Mutating a minibinder against a Dendryphion nanum extracellular globin

The target is an extracellular globin from Dendryphion nanum.

Target sequence: MKCSIFLYFLPLLQARGYPVHQTFALPTTLLTFASLWAGDIGQVTRFLDQAESISPEDFVARATTALAFQLDEFQFKNSLDGFIGQDPLLRAANQTLIGDGTLDMVVDLLEELVKKGKEGIENVKRINEVRCNRILPAVDVYFNAVTASDASFRRLVAARADGCFPRV

Starting binder sequence: MRGRRRYLKVMRRLGKSDDNRPVFREMAEAYSEMLDILSQVDVDNPDLRDLRQDVAETVEYFRELLAE

Structure prediction before any mutation:
Amino acid sequence: MKCSIFLYFLPLLQARGYPVHQTFALPTTLLTFASLWAGDIGQVTRFLDQAESISPEDFVARATTALAFQLDEFQFKNSLDGFIGQDPLLRAANQTLIGDGTLDMVVDLLEELVKKGKEGIENVKRINEVRCNRILPAVDVYFNAVTASDASFRRLVAARADGCFPRV
Amino acid sequence: MRGRRRYLKVMRRLGKSDDNRPVFREMAEAYSEMLDILSQVDVDNPDLRDLRQDVAETVEYFRELLAE
């Protein structure tokens, strides 16, 4: 398995023009970027879970913070894509996240929450619907690709909001 | 980077409050680590060069934002 980590990524790196003789720690680098992305996801999840209980005077500040973390996700995804974005196993996940505009939709819905405050609270359900059903399953594909590269890596979790789970 | 202008506008708004400085320090550290990693890759790939440039500009923006 250790040799297969580099064999899995070598064709993608060659296609992007990376020197194949490099010995940097690619699996650890990928894990770092994916872990940062998971952190952003968790911050947005935390806001979505708390949104209905946040006081009106705090809501816009909290929504603005969530929007900042949501926008930050693009940077860490882009960093992964710089190394593994052409992997055929990730093509459908990238189509979902970028090509279909699901990440942009969450940004737009969060911006409405910033503008409207709690008057826009119905957007929380819409954000959860697209995250739960489309975005987070696509993120799981990215995270699984990264953590499968080394048997010592723990699973990386794209934290789901409570709104992802059906009520009894 | 997609949404970079929107991102920087949001960060500037958040940076006006001292309550957010610990979050920005953590983000600046994360971006600096990412820049160090990207700088170690010898690349003639325009996409990765553009990514490295965007990260470097973001590090500089956070440095300026956190300056006293």

All structures and outcomes described here are computed predictions, not laboratory measurements.

Trial 1 makes the mutation Y7S in the binder's first helix. The starting design cannot be placed reliably on the target, so the partners of Y7 are unknown. The variant underperforms in silico and is dropped. Its placement is also uncertain, leaving no contacts to explain why.

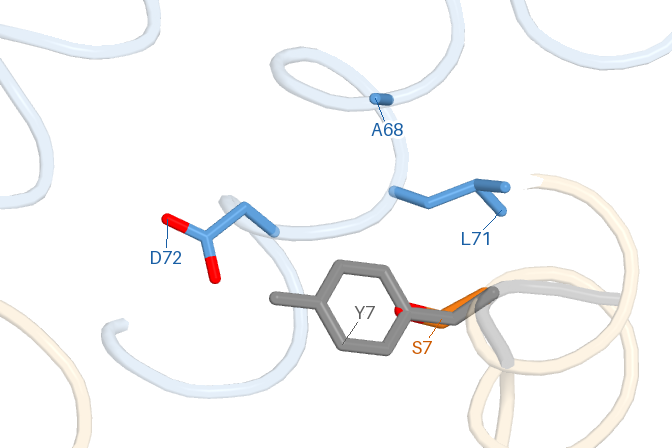
Y7S near target A68, L71 and D72, with the old side chain gray, the new one orange and target residues blue. Dashes in these pictures mark polar contacts in a single prediction; the discussion ignores those that don't recur across predictions.

Trial 2 returns to the starting design with V41L and D44T, both in the loop after helix 2 and without known partners. The calculation favors the pair, which becomes the current lead. The binder now has a credible placement: L41 rests against the target's F83, and T44 hydrogen-bonds to the target backbone at G17. Leucine's longer reach may help, but the two effects cannot be separated.

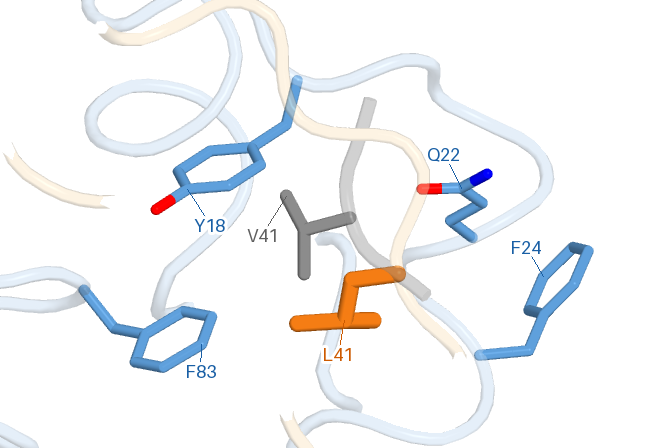
V41L beside target Y18, Q22, F24 and F83.

Trial 3 tests R6E in helix 1. The arginine lies against the target's L71 and V107 and forms salt bridges with its D108 and E111. Predicted binding is far weaker, and R6 stays. The variant has no dependable placement, probably because glutamate turns attraction to two acidic residues into repulsion.

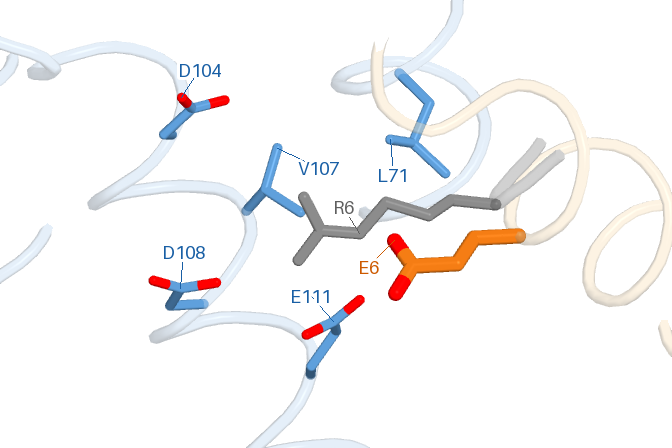
R6E with target L71, D104, V107, D108 and E111.

Trial 4 makes N45D in the loop, where asparagine grazes the target's R16. The mutation is disfavored by the calculation and discarded. The binding arrangement becomes uncertain. An acid near arginine might seem helpful, so the contacts do not explain this result.

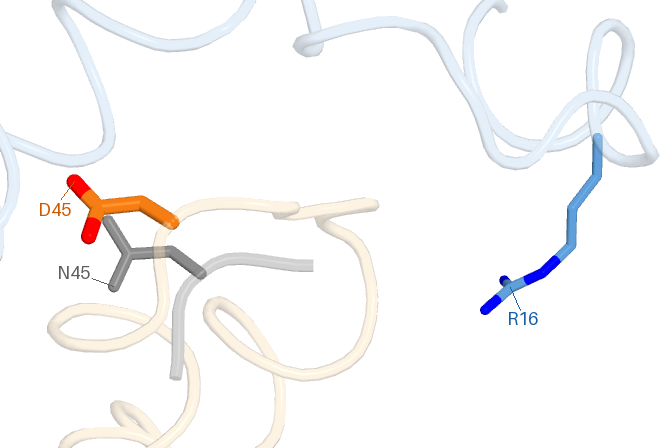
N45D next to target R16.

In trial 5, L41K replaces the loop leucine that meets the target's F83. It underperforms the current lead in silico, so leucine remains. The model no longer places the binder reliably, suggesting that a charged side chain is a poor substitute beside this aromatic ring.

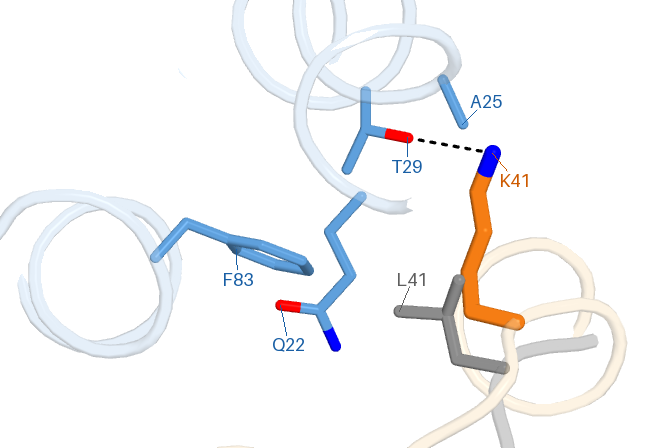
L41K among target Q22, A25, T29 and F83.

Trial 6 introduces V10T in helix 1, where valine touches the target's L67, A68 and L71. Predicted binding weakens, and the mutation is dropped. No trustworthy complex emerges. Threonine has nearly valine's shape, so the likely cost is burying a hydroxyl against a nonpolar patch.

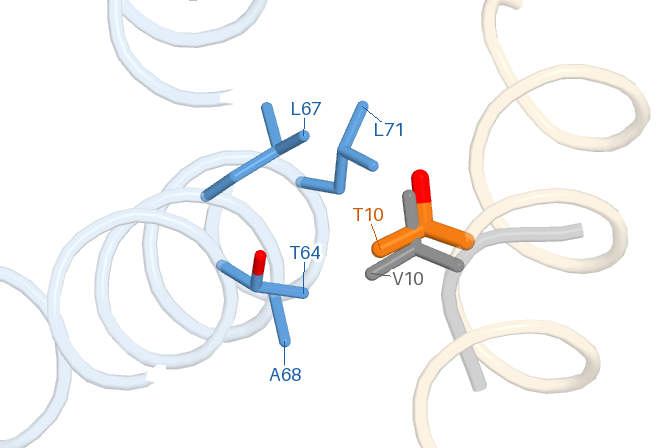
V10T facing target T64, L67, A68 and L71.

Trial 7 moves one helical turn along to L14Y, replacing a leucine in contact with the target's T64. The calculation strongly disfavors it, and the current lead stands. The binder's position becomes doubtful, perhaps because the large, rigid ring does not fit here.

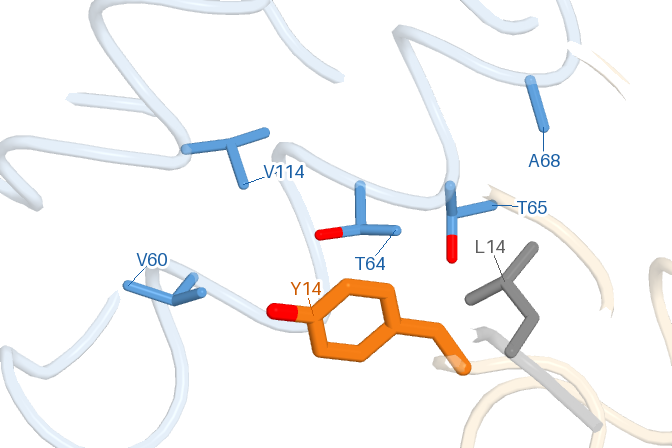
L14Y near target V60, T64, T65, A68 and V114.

Trial 8 combines I37W in helix 2 with D42Q in the loop. I37 sits against the target's T29, T32 and F33, while the D42 backbone hydrogen-bonds to target Q22. The pair underperforms by a wide margin in silico and is discarded. No reliable placement remains. Crowding by tryptophan is plausible, though either mutation could be responsible.

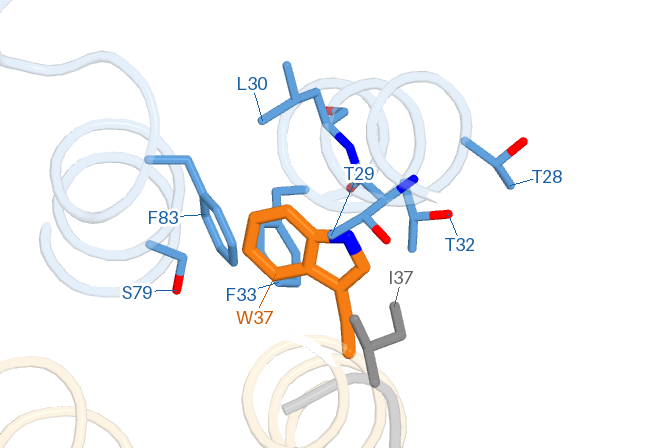
I37W, overlaid on the earlier design's pose, near target T29, T32 and F33.

Trial 9 makes Y31H in helix 2. The tyrosine touches the target's D72 and Q75 and hydrogen-bonds to the former. Predicted binding is stronger, making this the current lead. H31 keeps that hydrogen bond and lies against target Q75 and F76, while the binder's E26 gains a hydrogen bond to target Q43. The smaller polar ring may let the helix seat better.

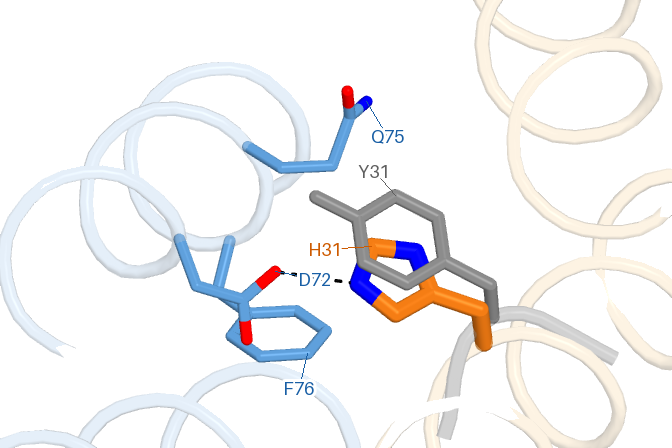
Y31H with target D72, Q75 and F76.

Trial 10 pairs G3H in helix 1 with A30M in helix 2. The glycine only brushes the target's L71, as the alanine does its L36 and F76. The variant outperforms in silico, and both mutations carry forward. H3 meets target F74 and hydrogen-bonds to target D104, and M30 settles against target L36 and F76. Filling these spaces apparently outweighs the contacts lost by the binder's M1 and R2, although neither mutation can be credited alone.

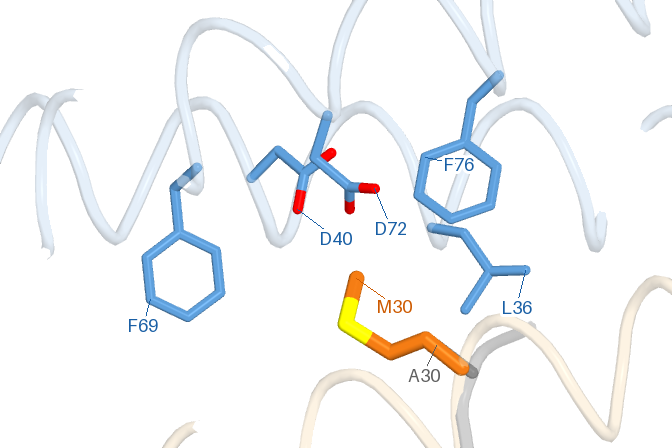
A30M amid target L36, D40, F69, D72 and F76.

Trial 11 tries L14M in helix 1, where leucine now touches the target's T64 and T65. The calculation favors methionine, which joins the current lead. Its partners are the same, so the contacts offer no clear reason. A flexible, unbranched chain may fit this surface better than either leucine or tyrosine.

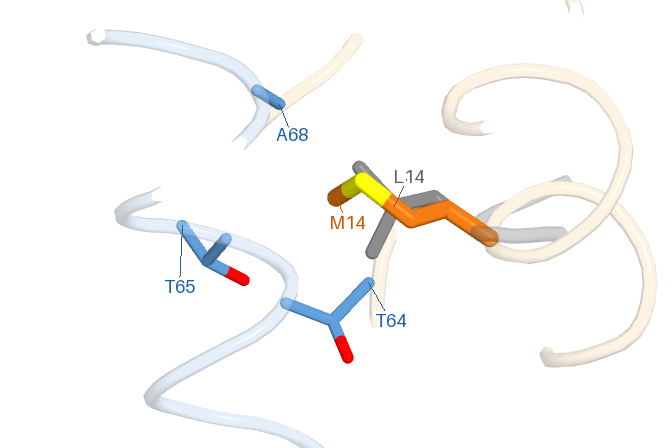
L14M beside target T64, T65 and A68.

Trial 12 joins V10L in helix 1 to V23T in helix 2. V10 contacts the target's L67 and A68, and V23 its T65 and F69. Predicted binding is much weaker, and both valines stay. L10 adds target T64, while T23 loses target T65. Leucine may crowd its site, or threonine may be too polar beside the target's F69; an added contact does not guarantee a gain.

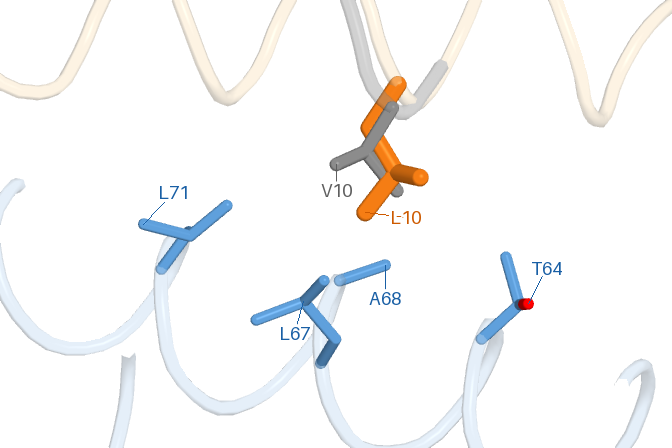
V10L with target T64, L67, A68 and L71.

Trial 13 tests Y7M in helix 1. The tyrosine lies along the target's L71 and D72, hydrogen-bonding to the aspartate. This variant is disfavored by the calculation and set aside. M7 retains only target L71, although the binder's T44 picks up a backbone hydrogen bond from target G17. Since serine also fared worse, the site probably benefits from tyrosine's combination of ring and far-reaching hydroxyl.

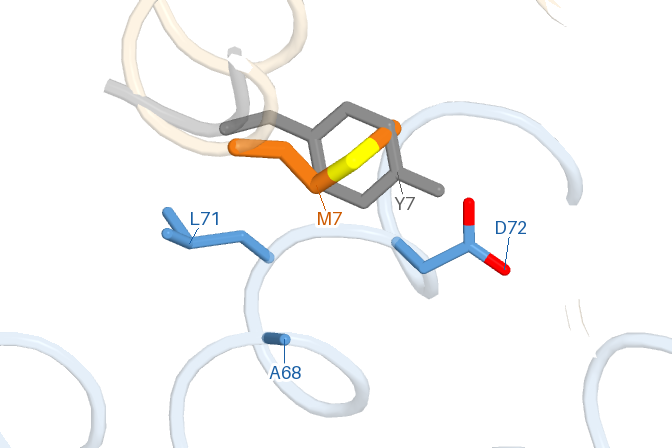
Y7M near target A68, L71 and D72.

Trial 14 makes R13E in helix 1 and M27F in helix 2. R13 skims the target's V60, T64 and V114, and M27 rests on its A68, F69 and D72. Predicted binding is about unchanged, so the current lead is retained. E13 has no lasting contact, F27 keeps methionine's partners, and the binder loses the V23 contact with target T65 and the E26 bond to target Q43. Both sites may be tolerant, or the effects may cancel.

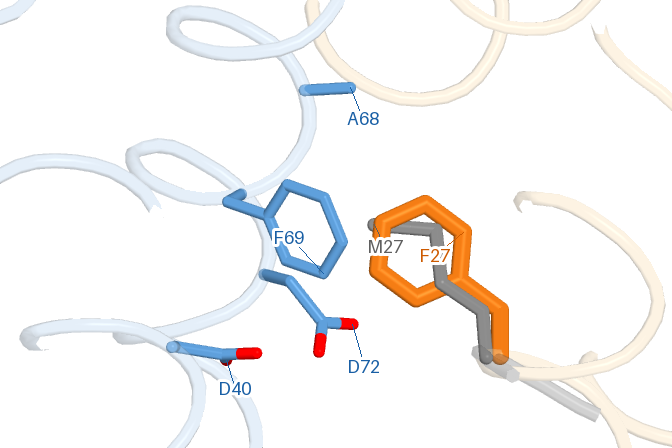
M27F among target D40, A68, F69 and D72.

Trial 15 places T44I in the loop, where threonine lightly touches the target's G17. The mutation underperforms in silico and is not kept. Isoleucine makes fuller contact with that glycine, and the binder's V55 reaches target Q75. The cost may be losing a hydroxyl that can hydrogen-bond to the target backbone.

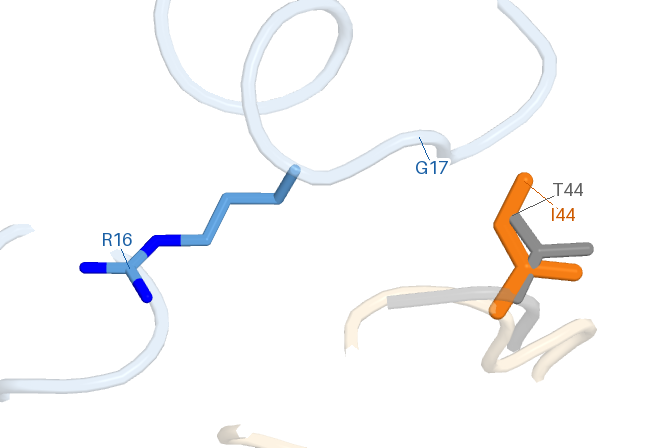
T44I next to target R16 and G17.

Trial 16 combines E26M in helix 2 with L48K in helix 3. E26 hydrogen-bonds to the target's Q43 and touches its F69, while L48 meets target Y18 and F83. The calculation disfavors the pair, and neither is adopted. M26 keeps only target F69; K48 keeps target F83 and trades target Y18 for a hydrogen bond to the backbone of target G82. The binder's M1 and R2 regain contacts, but its M14 leaves target T64. Either the lost glutamate bond or a charge beside aromatic rings could explain the result.

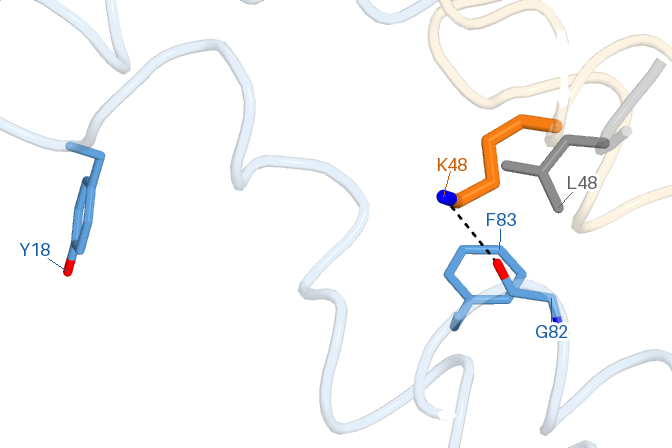
L48K with target Y18, G82 and F83.

Trial 17 makes V43L at a loop position with no consistent target contact. Predicted binding strengthens, and the variant becomes the current lead. L43 only grazes the target's Y18 and F83, but L51 and V55 in binder helix 3 gain contact with target Q75. The benefit may therefore be indirect, through the seating of that helix.

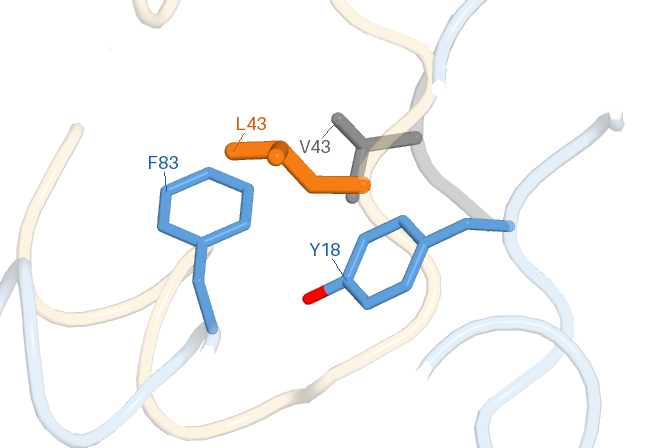
V43L beside target Y18 and F83.

Trial 18 changes helix 2 with E33H and I37Y. E33 touches the target's T32, and I37 its T29, T32 and F33. The variant underperforms in silico and is dropped. H33 scarcely reaches target T32, and Y37 exchanges target F33 for T28. The binder's M1 and R2 gain contacts, while its V23 loses target T65 and its E26 loses target Q43 and F69. As with tryptophan, a bulky ring at 37 may displace the helix, but neither ring is tested alone.

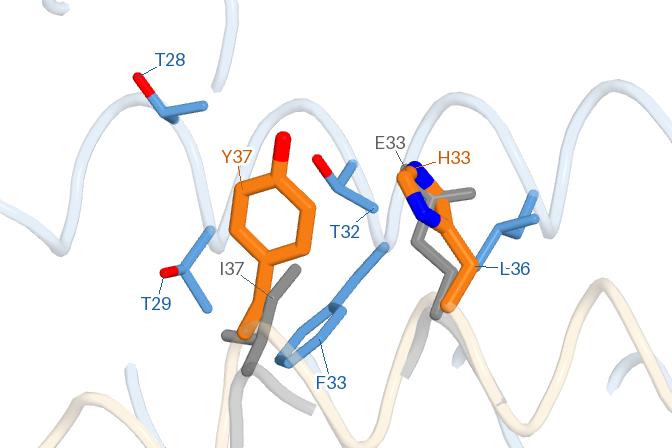
I37Y and E33H near target T28, T29, T32, F33 and L36.

The best design overall comes from trial 17 and carries G3H, L14M, A30M, Y31H, V41L, V43L and D44T. Its predicted binding is far stronger than that of the start, and its interface is modelled with confidence.

Final binder sequence: MRHRRRYLKVMRRMGKSDDNRPVFREMAEMHSEMLDILSQLDLTNPDLRDLRQDVAETVEYFRELLAE

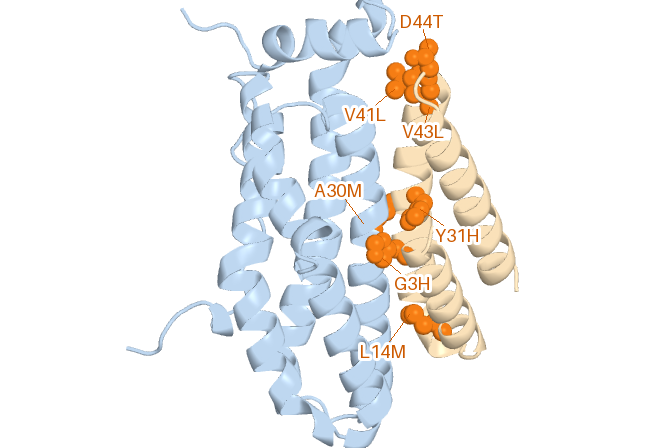
The whole final complex, with the target pale blue, the binder pale orange and side chains that differ from the start as orange spheres.

Against this target, the predictions favor a broad nonpolar face supported by specific polar contacts. On binder helix 1, they favor arginine at 6 for the target's D108 and E111, tyrosine at 7 for its L71 and D72, valine at 10 for its L67 and A68, and flexible methionine at 14 for its T64 and T65. On helix 2, histidine at 31 suits target D72, and isoleucine at 37 covers target T29, T32 and F33. Evidence from paired mutations also supports binder H3 near target F74 and D104, M30 against target L36 and F76, and V23 and E26 around target F69. In the loop and helix 3, leucines at 41, 43 and 48 gather around target F83, while T44 and N45 hydrogen-bond to the target backbone.

The predictions argue against an acid at binder position 6 or 45, lysine at 41, a hydroxyl at 10, tyrosine at 14, and giving up the tyrosine at 7 or the hydroxyl at 44. Less certainly, because these mutations come in pairs, they also disfavor large rings at 37, extra bulk at 10 and a positive charge at 48.